# A minibinder for GTP-dependent dephospho-CoA kinase

The surface covered by this binder ran across several helices of the kinase and the strands and loops beside them, mixing aromatic and aliphatic side chains with charged ones. Our target was GTP-dependent dephospho-CoA kinase from the TACK group, and the binder was a helical protein of 63 residues.

Target sequence: MKALRLPERLRPVLQRPLGRLLKGGLDEIYGSIRLLVEWHRPPRFVTVGDVVTRDAVEQGLKLDLALIDLKTKRTEKEEVPRWAFKRSVRAWNPPGLITAEACGLVASCLKEGGSVLIEVEGEEDLLTIPCVLHAPKGSVILYGQPNEGVVVLVVDEGVRAFFKSLLESFEEVRVK

Starting binder: MTEREKEIIFNLSMTSLNKGMFQEVLDILREGGDPEDKDAMEALEEQIKIAEKRYASLMRQLN

Backbone model:
């Protein structure tokens, strides 16, 4: 299967918040996000990560797409409420990679819409990149910044151009 | 504040955020000094220029 591998030199770039970082308590963060959704009316609303997906659903936000890690932390109460999605699918995406399968699935789910949960065998964090590239202009993507808060990405032409340029620096590989 | 003014202010905020992000990534790549990043750095420089022009245009629309 074709995949794109993150070069180690770009890891510091991806470790930065690639959008607006919201800090504070849960109600404060999701109060701000709710206002953004009401004002901006995103054509797609997407979450990447278990915690932000669970929190968004529990705060009453409707998601078009969520990506979560299939490996759950059994000792933490961070279970994702699958009842909030019309369907779920699995994708294989090893650490440090963007597989053609996962990328294609993200693209089709964003095109179709309709509240989909993608359960990722591996790591879902790099799949933020195909979410940005395939989401319509004006879409909103949330992901967690560990120990800091929630990153909010609003898709526009400049952001999409940046993520496309970043992805062009990845190495094409074949994986099994 | 009018709906048009709110939209312009939102776009100013987004343009400023994006420019800041592009500059921070450009600084990281410049410090790394890897020749393989030349095309990416040029693309970021172009996006920064586009963002600067858009910001100035939006500011003029608030007058």
């Amino acid at each position: 299967m074709k995949a794109l591998r993150l070069p180690e030199r770009l890891r510091p770039v991806l470790q930065r918040p690639l959008g607006r970082l919201l800090k504070g308590g849960l109600d404060e963060i999701y109060g701000s996000i709710r206002l953004l959704v009401e004002w901006h009316r995103p054509p797609r609303f997407v979450t990447v990560g278990d915690v932000v997906t669970r929190d968004a659903v529990e705060q009453g936000l409707k998601l078009d797409l969520a990506l979560i890690d299939l490996k759950t932390k059994r000792t933490e109460k961070e279970e994702v409420p699958r009842w909030a999605f019309k369907r779920s699918v699995r994708a294989w995406n090893p650490p440090g990679l963007i597989t053609a399968e996962a990328c294609g699935l993200v693209a089709s789910c964003l095109k179709e819409g309709g509240s989909v949960l993608i359960e990722v065998e591996g790591e879902e964090d790099l799949l933020t990149i195909p979410c940005v590239l395939h989401a319509p202009k004006g879409s909103v993507i949330l992901y967690g910044q560990p120990n800091e808060g929630v990153v909010v990405l609003v898709v526009d032409e400049g952001v999409r151009a940046f993520f496309k340029s970043l992805l062009e620096s990845f190495e094409e590989v074949r994986v099994k | 504040m009018t709906e048009r003014e709110k939209e312009i202010i939102f776009n100013l905020s987004m343009t400023s955020l994006n420019k800041g992000m592009f500059q921070e990534v450009l600084d990281i790549l410049r410090e790394g000094g890897d020749p393989e990043d030349k095309d990416a750095m040029e693309a970021l420089e172009e996006q920064i220029k586009i963002a600067e022009k858009r910001y100035a245009s939006l500011m003029r629309q608030l007058n």

Every structure and binding outcome here was predicted, and nothing was measured. Each variant was made from the baseline, meaning the best design so far, and mutations were always in the binder.

## Glutamate in place of Lys6, isoleucine in place of Phe10

In the binder's first helix, Lys6 lay against target Trp39, and Phe10 against target Leu36, Trp39 and His40. The variant scored far below the baseline and could not be placed reliably. Losing the ring or reversing the charge may have been responsible.

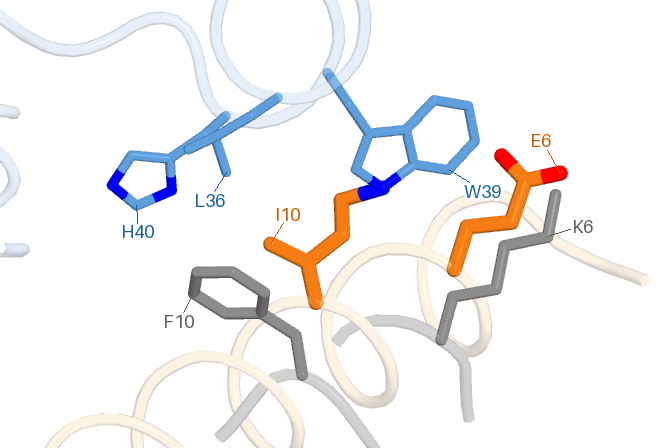
Glutamate in place of Lys6 and isoleucine in place of Phe10, with old side chains gray, new ones orange, and target Leu36, Trp39 and His40 blue. The close-ups each come from a single predicted structure, whose polar contacts are dashed; the text counts only contacts that most of the models share.

## Tyrosine in place of Phe10, lysine in place of Glu36

Phe10 sat in that same patch, while Glu36, in the second helix, formed a salt bridge with target Arg9. Together the mutations were predicted to be harmless, though no improvement, and the baseline stayed. Tyrosine still met target Trp39 and His40, lysine found no steady partner, and binder Asp37 stopped resting against Arg9. That suggested the Glu36 bridge was dispensable.

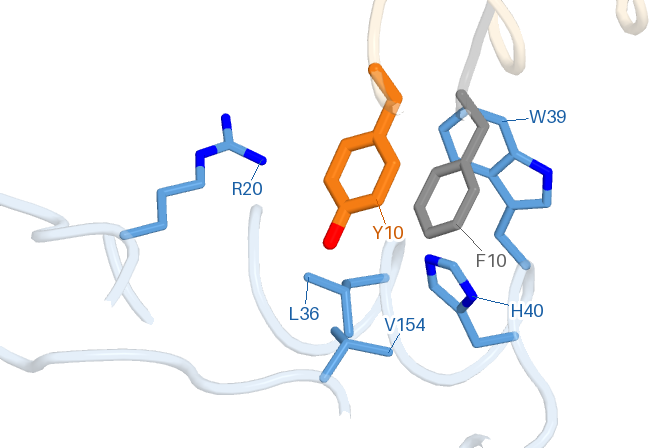
Tyrosine in place of Phe10, near target Leu36, Trp39 and His40.

## Tyrosine in place of Asp34, glutamine in place of Asp37

Asp34, in the binder's loop, and Asp37, just beyond it, both touched target Arg9 and formed salt bridges with it. The predicted loss was large, leaving no trustworthy binding position. Removing both charges probably left the arginine poorly complemented.

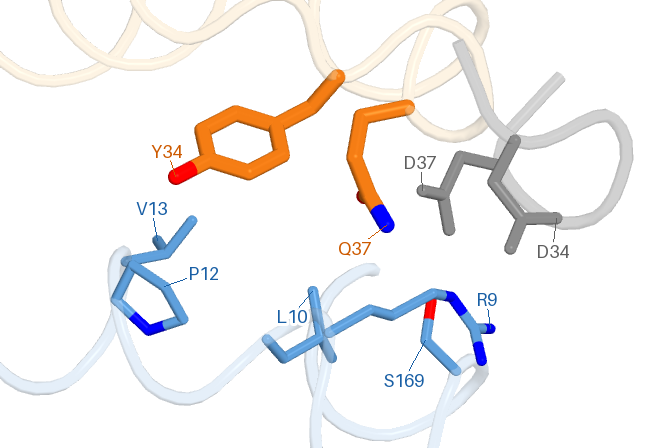
Tyrosine in place of Asp34 and glutamine in place of Asp37, around target Arg9.

## Arginine in place of Met21

Met21 reached from the first helix to target Leu18 and Phe162. Arginine made a much poorer predicted binder, with an unresolved interface. A charge between those nonpolar side chains would likely have been costly to bury.

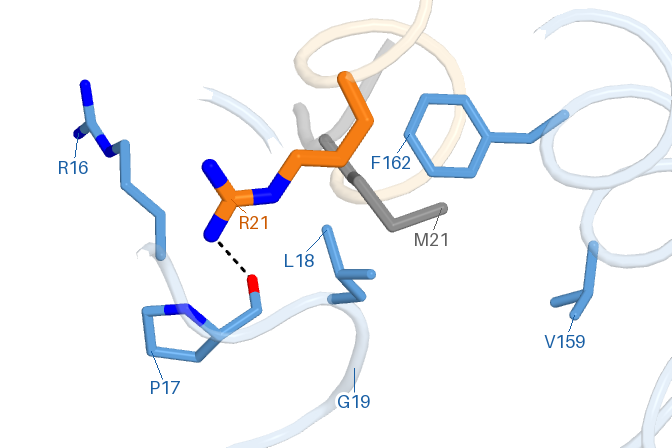
Arginine in place of Met21, beside target Leu18 and Phe162.

## Tryptophan in place of Val25

One turn along, Val25 nestled against target Val13 and Phe162. This mutation was predicted to be very harmful. No dependable arrangement emerged, perhaps because the bulky indole could not fit between the two proteins.

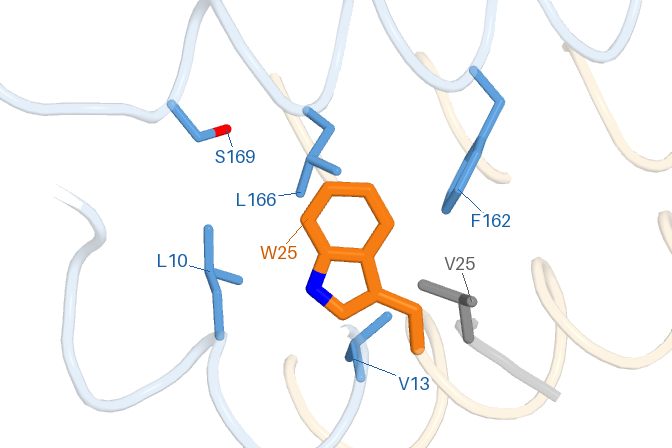
Tryptophan in place of Val25, with target Val13 and Phe162.

## Proline in place of Lys6

Back near the start of the helix, Lys6 leaned on target Trp39. Proline scored below the baseline, and its placement was uncertain. It may have given up that contact and, lacking a backbone amide hydrogen, disturbed the helix too.

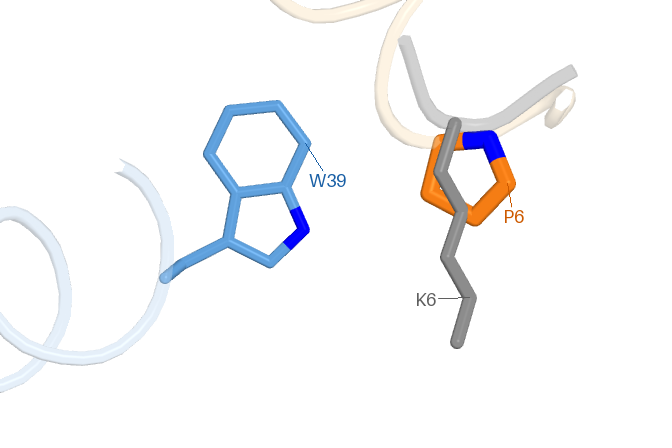
Proline in place of Lys6, next to target Trp39.

## Leucine in place of Lys6

Here the lysine touching target Trp39 gave way to a residue comfortable in helices. The result was again a predicted loss, without a reliable complex. Helix disruption therefore seemed insufficient to explain this position; lysine's long, positively charged side chain may have suited the aromatic ring better than either replacement.

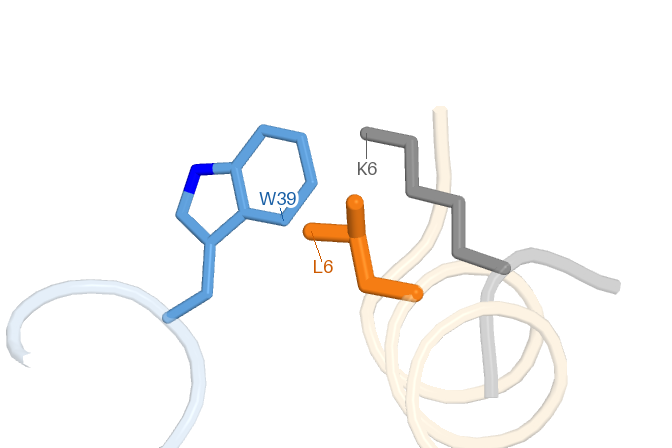
Leucine in place of Lys6, next to target Trp39.

## Tryptophan in place of Gln47

On the second helix, Gln47 rested on target Ala161. The variant was a poorer predicted binder, and its contacts could not be read with confidence. A large, rigid ring possibly crowded the target helix.

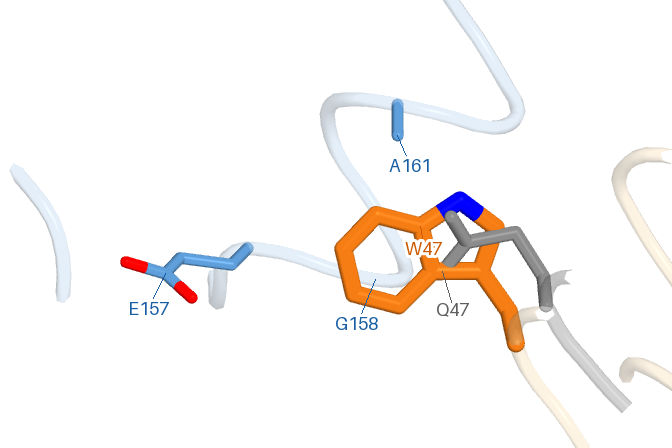
Tryptophan in place of Gln47, near target Glu157, Gly158 and Ala161.

## Alanine in place of Val25, asparagine in place of Asp34

Val25 touched target Val13 and Phe162, and Asp34 paired with target Arg9. This variant scored above the baseline, and both mutations were carried forward. Alanine kept only the Phe162 contact, while asparagine stayed against Arg9 without the salt bridge. A smaller residue at 25 may have let the helix settle closer, but neither mutation was tested alone.

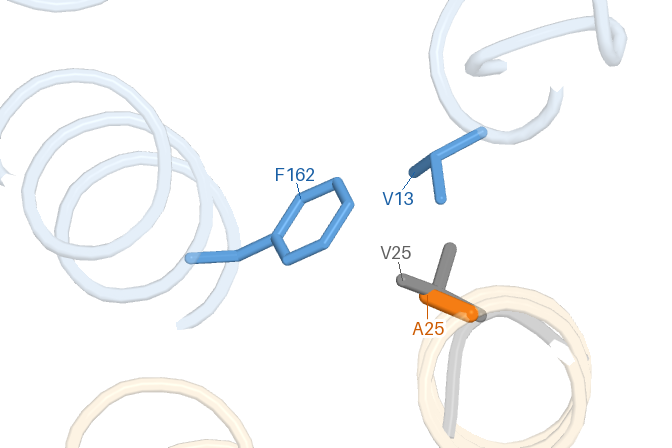
Alanine in place of Val25, with target Val13 and Phe162.

## Tyrosine in place of Phe22

Phe22, in the first helix, lay over target Gly158 and Phe162. Adding just a hydroxyl brought a large predicted loss and no convincing fit. The polar group plausibly lacked either room or a hydrogen-bond partner.

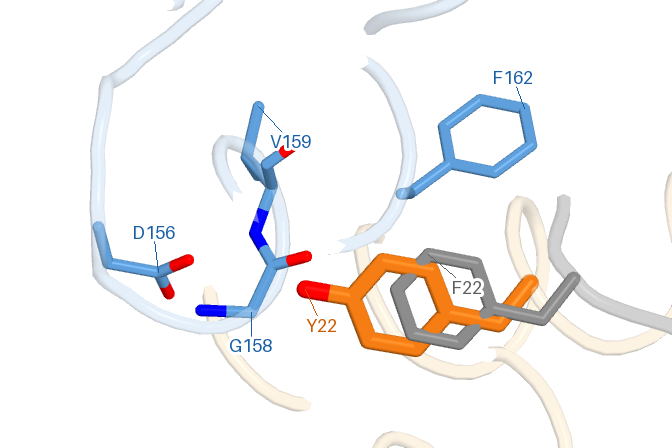
Tyrosine in place of Phe22, by target Gly158, Val159 and Phe162.

## Leucine in place of Ala25, valine in place of Ile28

Ala25 touched target Phe162, and Ile28, a turn later, now sat on target Pro12 and Val13. The pair scored far below the baseline, with the binder's position left unclear. Crowding at 25 was one possible cause, and shorter reach at 28 another.

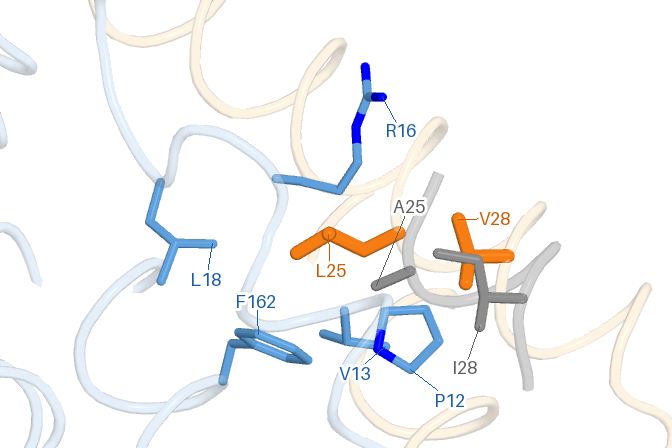
Leucine in place of Ala25 and valine in place of Ile28, with target Pro12, Val13 and Phe162.

## Histidine in place of Leu17, tryptophan in place of Asp37

Leu17, midway along the first helix, covered target Gly19 and Arg20, while Asp37 bridged to target Arg9. These mutations were predicted to be strongly harmful and gave no credible complex. A more polar residue at 17, the missing charge at 37, or both could have mattered.

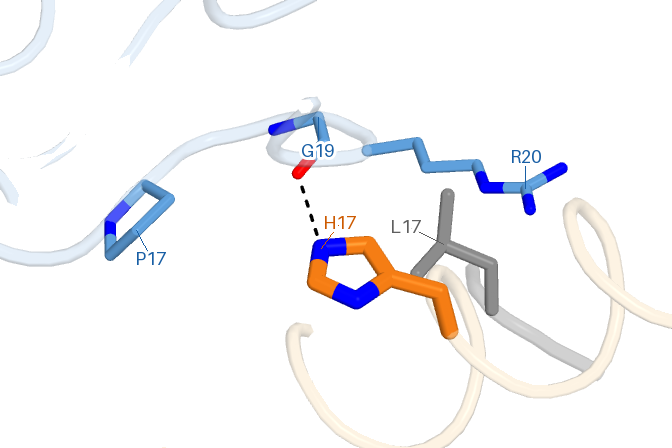
Histidine in place of Leu17, near target Pro17, Gly19 and Arg20.

## Alanine in place of Asp39

Asp39, in the second helix, had no steady contact with the target. The predicted gain was large, and this became the baseline. Alanine had no steady partner either, so contacts did not explain the result. It may have stabilized the helix, which alanine generally favors, or eased repulsion in an acidic stretch of the binder.

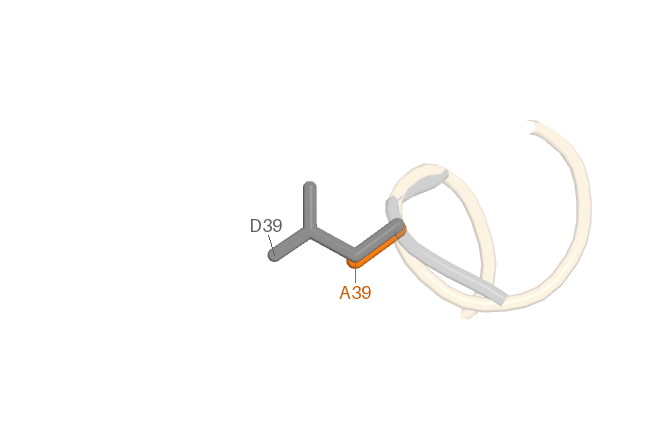
Alanine in place of Asp39, with no target residue close enough to draw.

## Phenylalanine in place of Ala25, methionine in place of Ile28

Ala25 still met target Phe162, and Ile28 target Pro12 and Val13. This was a far poorer predicted binder, with no settled placement. Methionine's share was unknown, but every variant that enlarged position 25 had fared badly, which pointed to limited space.

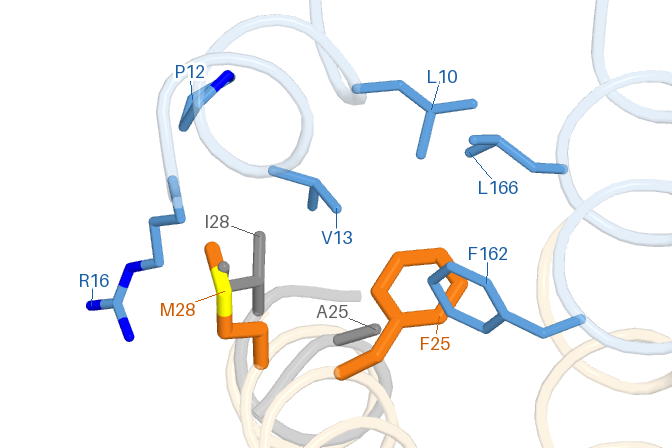
Phenylalanine in place of Ala25 and methionine in place of Ile28, with target Pro12, Val13 and Phe162.

## Valine in place of Ala43

From the second helix, Ala43 only grazed target Ser165. Valine was predicted to be helpful and joined the baseline. It pressed against target Ala161 and Ser165, so its extra methyl groups probably filled a small gap.

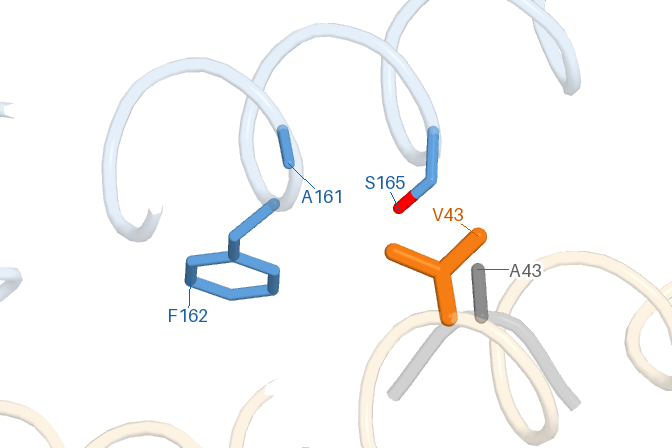
Valine in place of Ala43, facing target Ala161, Phe162 and Ser165.

## Tryptophan in place of Leu17

Leu17 lay across target Gly19 and Arg20. The variant scored below the baseline. Tryptophan held on to Arg20 alone; elsewhere, binder Gln47 reached target Gly158, and binder Glu3 lost its hydrogen bond to target Trp39. The larger ring may have shifted the whole binder.

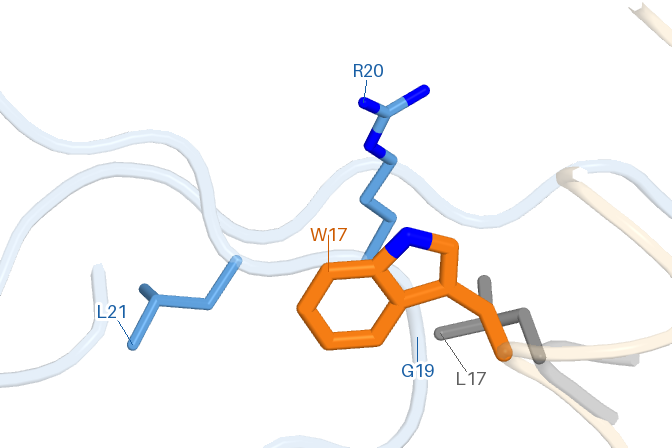
Tryptophan in place of Leu17, beside target Gly19, Arg20 and Leu21.

## Arginine in place of Asn18, aspartate in place of Glu36

Asn18, in the first helix, hydrogen-bonded to target Asp156, and Glu36 bridged to target Arg9. The outcome was a predicted loss. Arginine hydrogen-bonded to the backbone of target Leu18 and Val154, touched target Asp156 and Val159, and formed a salt bridge with Asp156. However, the shorter aspartate only brushed target Arg9 and Ser169, and binder Met21 lost target Phe162. The new polar contacts perhaps could not make up for that lost packing.

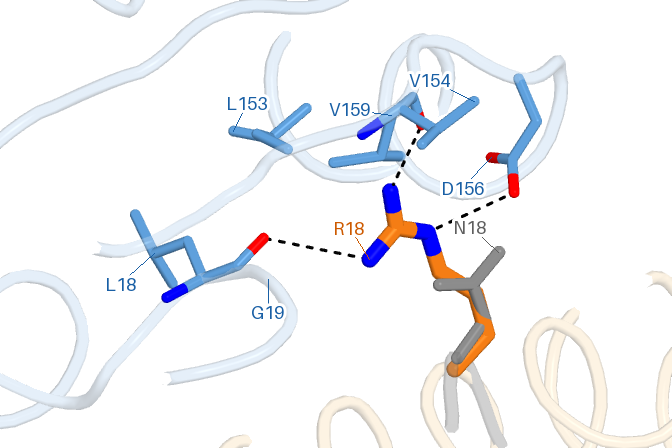
Arginine in place of Asn18, among target Leu18, Val154, Asp156 and Val159.

## The resulting design

The best design scored far above the start. It carried alanine in place of Val25, asparagine in place of Asp34, alanine in place of Asp39 and valine in place of Ala43.

Final binder: MTEREKEIIFNLSMTSLNKGMFQEALDILREGGNPEDKAAMEVLEEQIKIAEKRYASLMRQLN

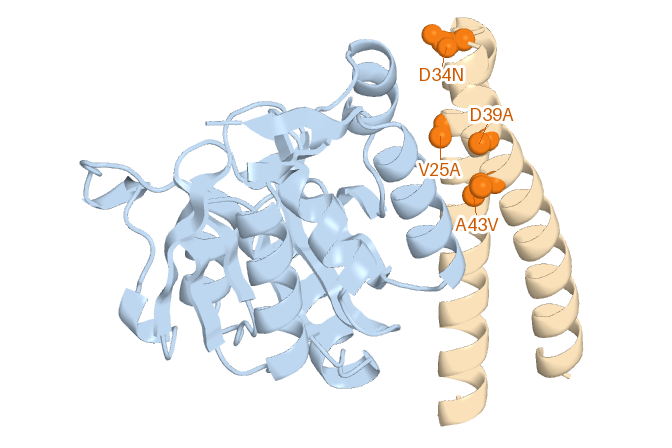
The final complex, with the target pale blue, the binder pale orange and the mutated side chains as orange spheres.

## What this target wanted

The predictions favored a closely fitted nonpolar center around target Phe162, supplied by binder Met21, Phe22, Ala25 and Leu44. They preferred a small residue at 25, and valine over alanine at nearby 43.

Around that center, they favored an aromatic ring at binder position 10 and lysine at 6 against target Trp39, with leucine at 17 over target Gly19 and Arg20. Target Arg9 appeared to want some negative charge nearby: variants lacking the acid at binder position 34 or 36 held up, whereas both paired variants lacking Asp37 fell far behind. Away from the interface, alanine was preferred to aspartate at binder position 39.

The predictions argued against arginine at binder position 21, a hydroxyl on the ring at 22, proline or leucine at 6, tryptophan at 17 or 47, and added bulk at 25.